Biochemist: Which surface of the target does this nanobody cover? The target is a RusA family endodeoxyribonuclease from Clostridium.

Target sequence: MIVTVEGEIVGKQRPRVCRHGTFTPKKTKDYEQLIRNNYMAQDGTFFEKGIPVQVNIKAFKRPPKSTTKKNLKLIEQGLFPWTKKIDIDNCIKSVLDALNNVAYADDGQVIKVKASKEYTLQEERIEFEVKEVKLG

Starting nanobody: QVQLQESGGGLVQPGGSLRLSCAASGFTLSDDILSWVRQAPGEGREWVSSINVEGDKKFYAKSVKGRFTIARDNVKNTLYLLMDSLKSDDTAVYYCAKNTWSKGKLRYSWGQGTQVTVSS

Structure prediction before any mutation:
Amino acid sequence: MIVTVEGEIVGKQRPRVCRHGTFTPKKTKDYEQLIRNNYMAQDGTFFEKGIPVQVNIKAFKRPPKSTTKKNLKLIEQGLFPWTKKIDIDNCIKSVLDALNNVAYADDGQVIKVKASKEYTLQEERIEFEVKEVKLG
Amino acid sequence: QVQLQESGGGLVQPGGSLRLSCAASGFTLSDDILSWVRQAPGEGREWVSSINVEGDKKFYAKSVKGRFTIARDNVKNTLYLLMDSLKSDDTAVYYCAKNTWSKGKLRYSWGQGTQVTVSS
Repeated sequence: MIVTVEGEIVGKQRPRVCRHGTFTPKKTKDYEQLIRNNYMAQDGTFFEKGIPVQVNIKAFKRPPKSTTKKNLKLIEQGLFPWTKKIDIDNCIKSVLDALNNVAYADDGQVIKVKASKEYTLQEERIEFEVKEVKLG
Repeated sequence: QVQLQESGGGLVQPGGSLRLSCAASGFTLSDDILSWVRQAPGEGREWVSSINVEGDKKFYAKSVKGRFTIARDNVKNTLYLLMDSLKSDDTAVYYCAKNTWSKGKLRYSWGQGTQVTVSS
């Protein structure tokens, strides 16, 4: 089941170290909670320990407000790639870390990831899917 | 036992307004993100809106953005959804929902729901 998480995309930031130990930024915590809530609302499947899974991810970011009309037309045609922050690996980390003990018992169960990022003129969102890898 | 109870639904004309409430008994709502989810007849569940623990971040589905407002009162242990400019497509049973960790597994808790019907 494809899960859609609407809103500003937040890449997984490194935890901040403070005098009370490691601290995850509030923005990262909020986004992970949003991912989990949408997963439970739209899919909710839990893959038991030992079941291999694949996670497919598409990130859709709105272009900067300063984007020219020419470049907006190119975005509609799929010809203006999103090559700035946020990095694709940080998008992947946000999804995978949020799904620990939600979609799977251990992130080691994730044996395949497909991911892309692109600009959109529609709503900013991330779409993802967790499915079992059939062997045979 | 955890119980969530939604209220405030009813029959309204297109363009009308409703205020939904959700009360919890047997547990605290203040420890996690809270959400409204809806289900129209013959359809799957559709996420509508979420609000973070502090109430300072609110998230909306595209279909309701600009028309619905989510709010929470952590002291009263209550979640709200203010619905304006209602459309026939908003007709559904509305549920409040919360994730809870139980025995190391995430569970999704929701109540019986409240019916919203938008009809001319």

Structural biologist: Mainly one helical face, from target K26 to A41, plus the loops carrying F46, N101 and V102. The structures and binding effects here are all model predictions, not experimental observations. Numbering runs sequentially along each chain, without an antibody scheme.

Nanobody I33 lies against target Q33, L34 and N37, and nanobody S35 hydrogen-bonds to that asparagine. From CDR3, L106 and Y108 both rest on target M40.

Biochemist: What does I33->W do in CDR1?

Structural biologist: Predicted affinity is higher, and this mutant becomes the current lead. The indole keeps target Q33 and trades L34 and N37 for D30, so its broad face may suit this polar stretch. Elsewhere, nanobody S50 gains a hydrogen bond to target N37 and framework V37 reaches target A41, while nanobody D32 and N52 lose their hydrogen bonds to the helix.

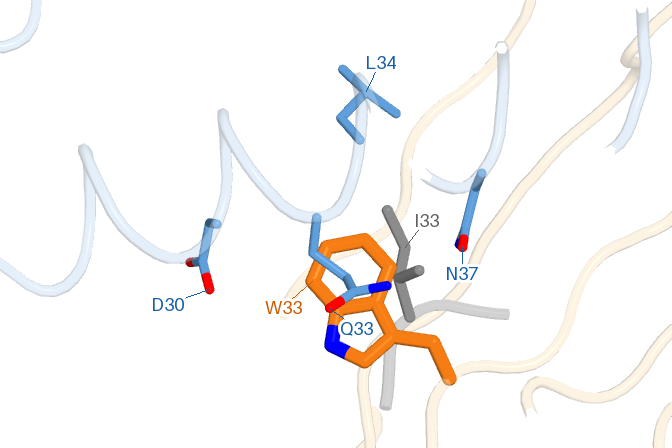
I33->W, with the old side chain gray, the new one orange, and target D30, Q33, L34 and N37 blue. Throughout, dashed lines are the polar contacts of just the one model drawn; the text counts only contacts that most of the models share.

Biochemist: How about S50->R in CDR2 with N99->R in CDR3?

Structural biologist: The calculation strongly disfavors the pair. Both original residues hydrogen-bond to target N37. Long, charged arginines may crowd that spot, but the mutant has no reliable pose to check this against.

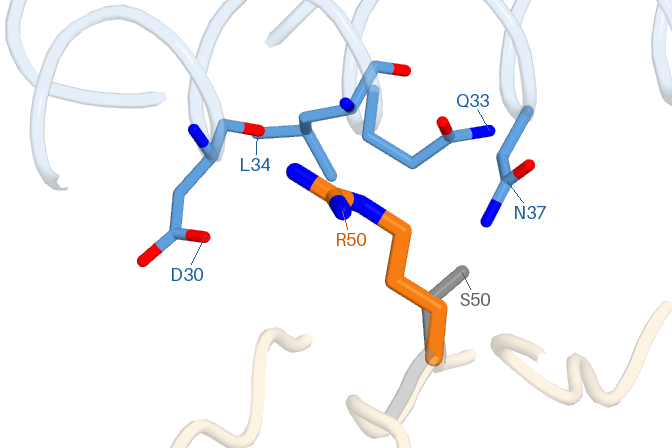
S50->R laid onto the earlier pose, near target D30, Q33, L34 and N37.

Biochemist: And W33->H?

Structural biologist: Predicted affinity is far lower. Histidine touches target D30 and Q33 just as tryptophan does, so the contacts don't explain the drop. Perhaps the smaller ring buries less surface.

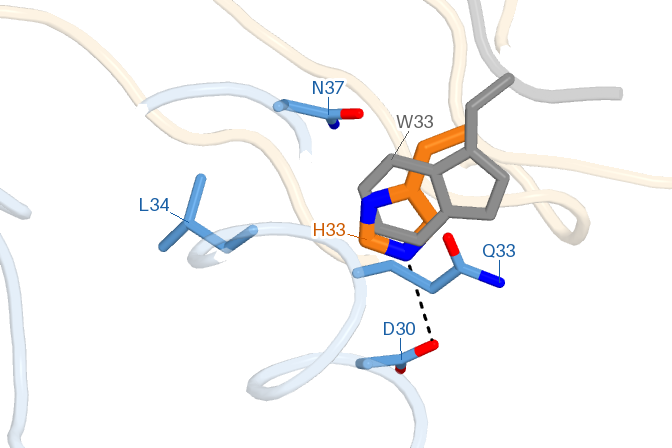
W33->H beside target D30, Q33, L34 and N37.

Biochemist: What happens with W101->L and Y108->I, both in CDR3?

Structural biologist: They are heavily disfavored by the calculation. Nanobody W101 leans on target R36 in the current lead, whereas leucine finds no stable partner. Isoleucine keeps target M40 but loses A41 and the tyrosine's hydrogen bond to the N37 backbone. Nanobody L106 also loses its backbone bond to target N101. Either mutation could be responsible.

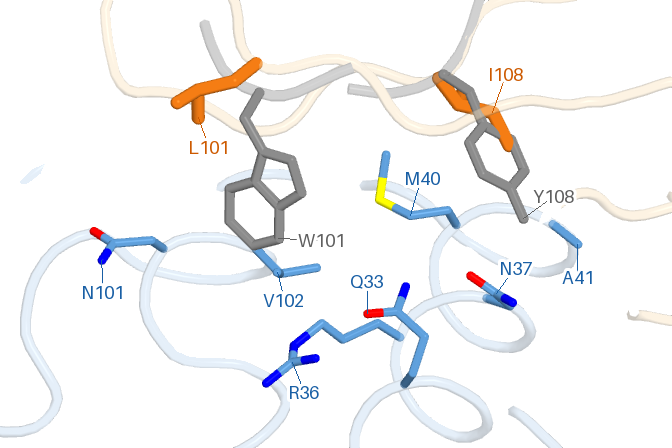
W101->L and Y108->I among target R36, N37, M40, A41 and N101.

Biochemist: And L106->E, in the same loop?

Structural biologist: This gives much lower predicted affinity. Leucine nestles against target R36, M40 and V102, while glutamate only grazes N101. The nanobody shifts, with its W47 reaching target M40 and its S35 losing the bond to target N37. A carboxylate probably suits this partly greasy patch poorly, despite the arginine nearby.

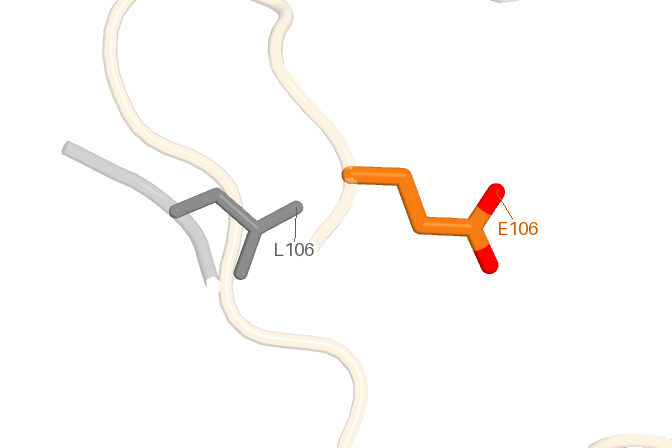
L106->E, with the old nanobody laid onto the new pose.

Biochemist: What does S50->M do?

Structural biologist: Predicted affinity falls sharply. Methionine lies against target L34 and N37 but gives up serine's hydrogen bond to N37. That suggests a small polar group is worth more here than extra nonpolar contact.

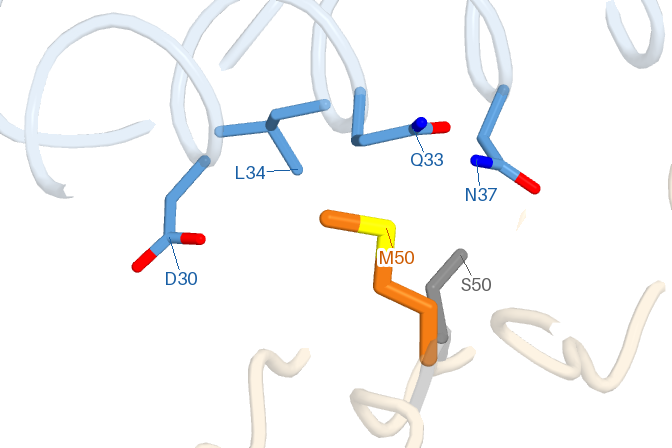
S50->M near target D30, Q33, L34 and N37.

Biochemist: And S50->E with K105->G in CDR3?

Structural biologist: That mutant is strongly disfavored by the calculation. It removes serine's bond to target N37, along with lysine's contact with target F46 and salt bridge to E48. The model cannot place it with confidence, and the two effects can't be separated.

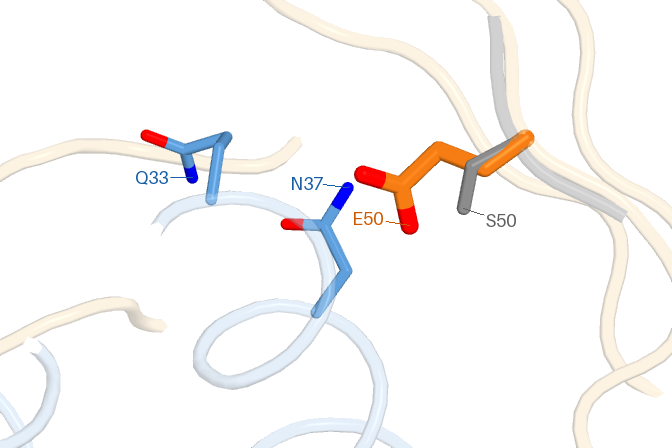
S50->E laid onto the earlier pose, beside target Q33 and N37.

Biochemist: How does W33->N fare?

Structural biologist: Its predicted affinity is far lower. No dependable pose emerges, but a small amide presumably cannot cover target D30 and Q33 as the indole does.

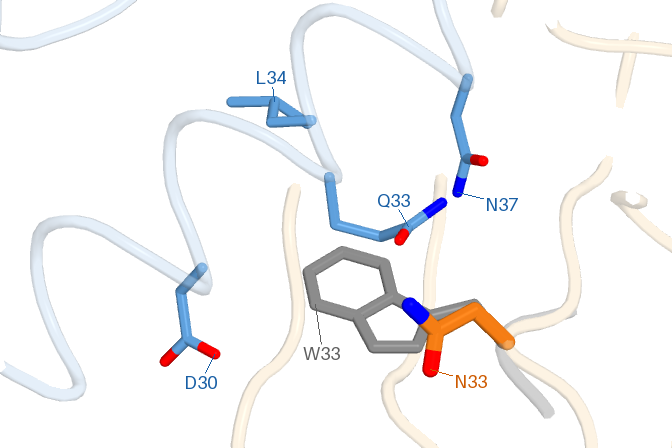
W33->N laid onto the earlier pose, with target D30, Q33, L34 and N37.

Biochemist: What about N99->H with Y108->S?

Structural biologist: The calculation disfavors them. Histidine still touches target N37, but without asparagine's hydrogen bond. Serine merely brushes target M40, where tyrosine covers M40 and A41. Nanobody R45 and G104 gain hydrogen bonds, apparently too little compensation, since its S35 also loses the bond to target N37 and its K105 the salt bridge.

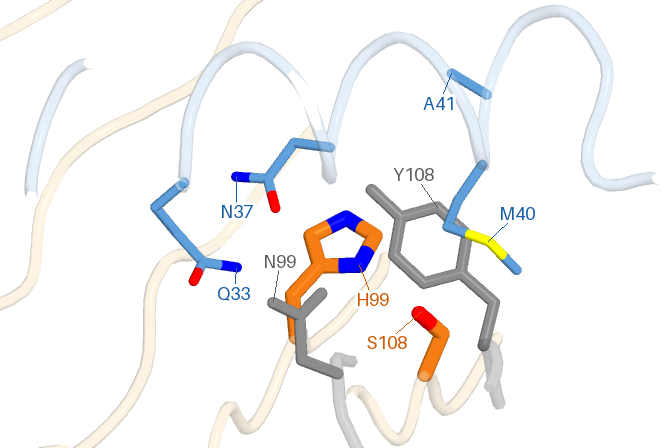
N99->H and Y108->S beside target Q33, N37, M40 and A41.

Biochemist: And W33->K?

Structural biologist: Predicted affinity is much lower. Lysine could in principle pair with target D30, yet no trustworthy pose appears. A flexible, charged chain seems a poor substitute for a flat ring over target D30 and Q33.

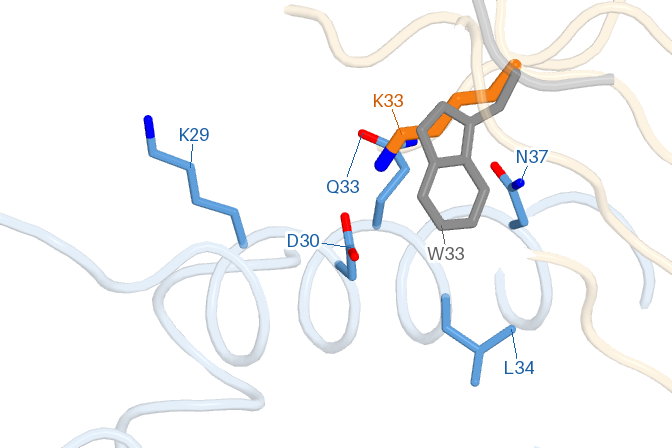
W33->K laid onto the earlier pose, near target K29, D30, Q33 and L34.

Biochemist: What comes of S50->I with Y108->F?

Structural biologist: Predicted affinity is lower. Isoleucine touches target N37 and N38, and phenylalanine keeps M40 and A41, but each mutation removes a hydrogen bond to target N37. Nanobody S35 loses its bond there too, and framework W47 moves from target L34 and N38 to Q42. The loss of that polar network is a plausible cause.

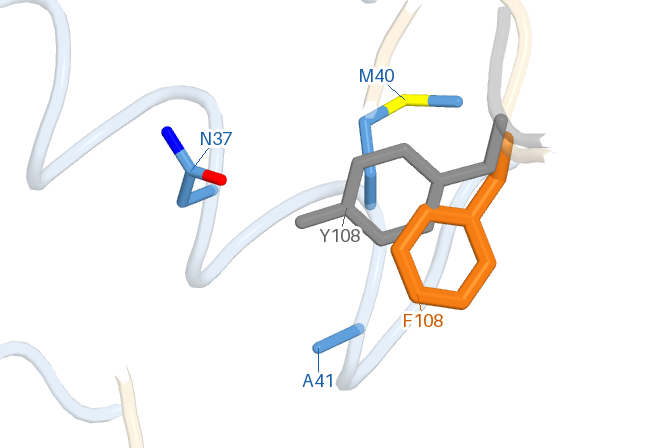
Y108->F against target N37, M40 and A41.

Biochemist: And W101->P with Y108->V?

Structural biologist: The calculation disfavors this by a wide margin. Proline makes no lasting contact in place of tryptophan's with target R36. Valine retains target M40 but loses A41 and the bond to the N37 backbone. Both replacements may simply lack reach, though neither is tested alone.

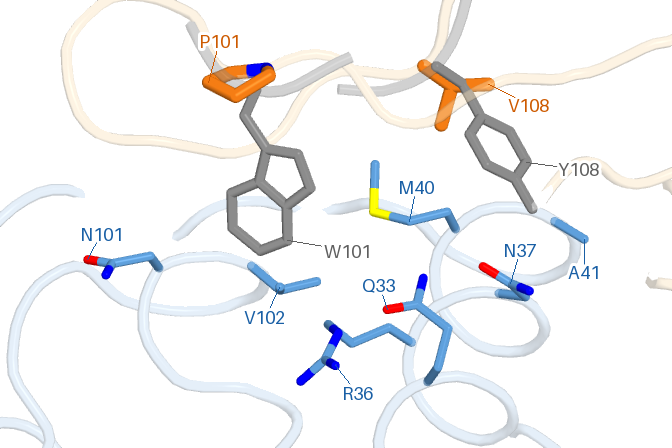
W101->P and Y108->V among target R36, N37, M40, A41 and N101.

Biochemist: How about W33->T with E54->Q in CDR2?

Structural biologist: Predicted affinity drops steeply. In the current lead, E54 only skims target K26, while W33 covers target D30 and Q33. The other mutants at position 33 make the lost indole the likelier cause, but the pose is uncertain and E54->Q may contribute.

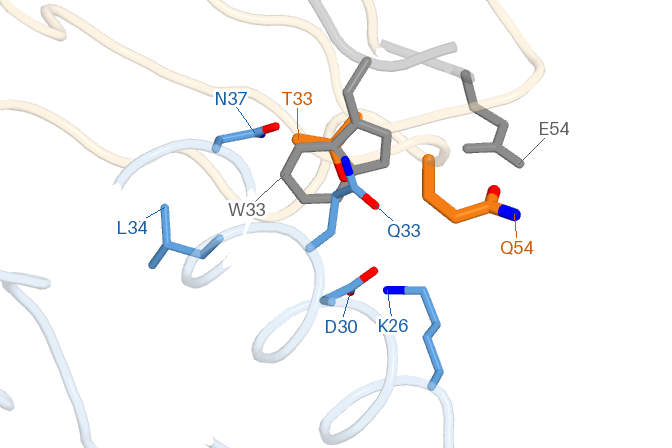
W33->T and E54->Q near target K26, D30, Q33 and L34.

Biochemist: What about K105->R with Y108->F?

Structural biologist: The pair is favored by the calculation and joins W33 in the current lead. Arginine stays on target F46, without lysine's salt bridge to E48. Phenylalanine gives up the hydrogen bond to the target N37 backbone and lies across N37, M40 and A41. A plain ring may be cheaper to bury, but the contacts don't clearly explain the gain, and neither mutation can take the credit alone.

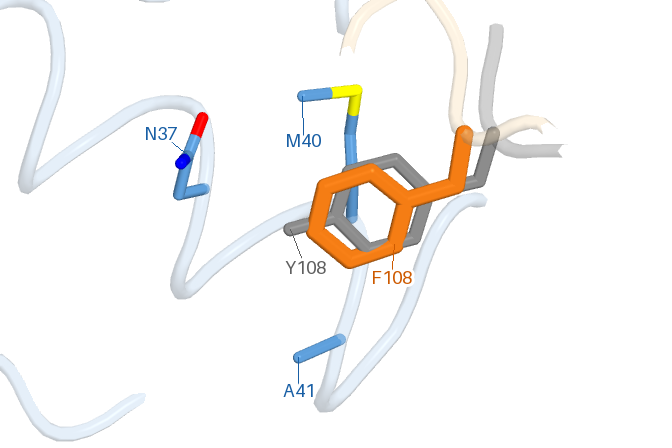
Y108->F beside target N37, M40 and A41.

Biochemist: And L106->P on that background?

Structural biologist: Predicted affinity is about unchanged, so the current lead keeps leucine. Proline touches target N101 and V102, losing R36, M40 and the backbone bond to N101. Nanobody R105 replaces W101 against target N101, and nanobody W110 reaches target A41, which may offset the losses.

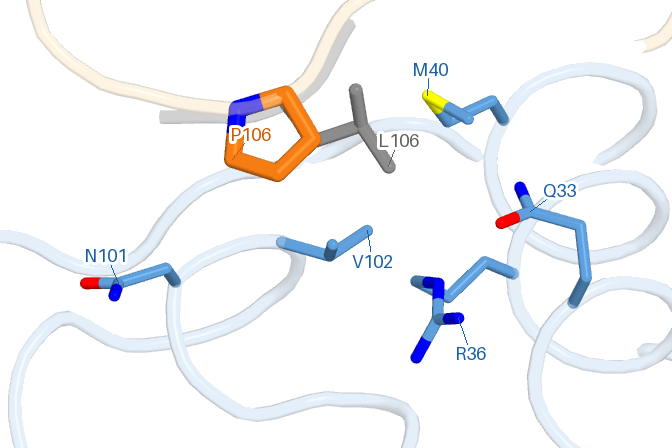
L106->P among target R36, M40, N101 and V102.

Biochemist: What does R107->L do, next door in CDR3?

Structural biologist: The calculation is essentially indifferent, and arginine stays. Either side chain makes only glancing contact with target M40, so this position probably contributes little.

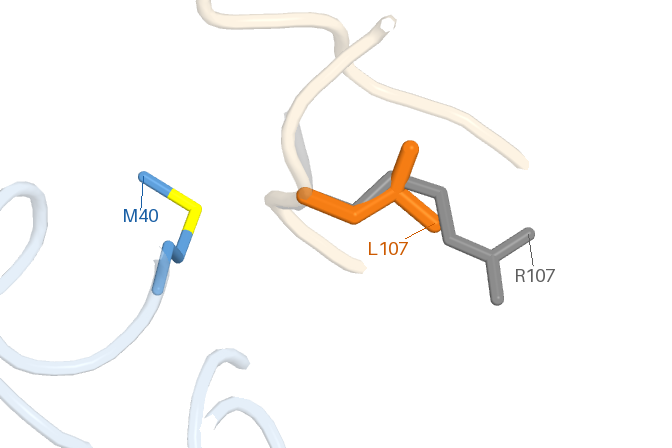
R107->L near target M40.

Biochemist: Which design comes out best overall?

Structural biologist: The one carrying I33->W, K105->R and Y108->F, whose predicted affinity is far higher than the starting nanobody's and whose interface is confidently modelled.

Final nanobody: QVQLQESGGGLVQPGGSLRLSCAASGFTLSDDWLSWVRQAPGEGREWVSSINVEGDKKFYAKSVKGRFTIARDNVKNTLYLLMDSLKSDDTAVYYCAKNTWSKGRLRFSWGQGTQVTVSS

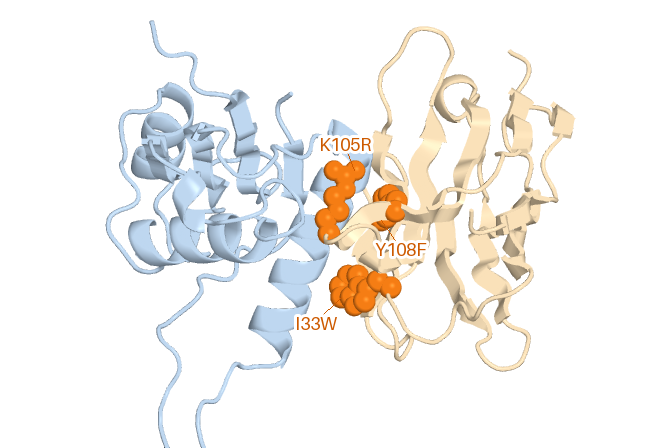
The whole final complex, with the target pale blue, the nanobody pale orange, and the side chains from I33->W, K105->R and Y108->F as orange spheres.

Biochemist: So what does this target want from a binder?

Structural biologist: The predictions favor aromatic rings on either side of a small polar center. On one side, nanobody position 33 prefers tryptophan, over target D30, Q33 and L34. In the center, nanobody S35 and N99 hydrogen-bond to target N37, and position 50 does best as serine, although its own bond is absent from the final model. On the other side, nanobody F108 covers target M40 and A41, and is favored together with R105 on target F46.

Nanobody position 106 suits a nonpolar residue against target V102, either leucine or proline, while 107 tolerates leucine as well as arginine. Framework V37, R45, W47 and K62 and CDR2's F59 also make contact, but their preferences are untested.

The calculation argues against smaller polar or charged residues at nanobody position 33, bulk or charge around target N37, and glutamate at nanobody 106. It also disfavors every mutant that gives up the rings at nanobody 101 or 108, though that evidence comes only from paired mutations.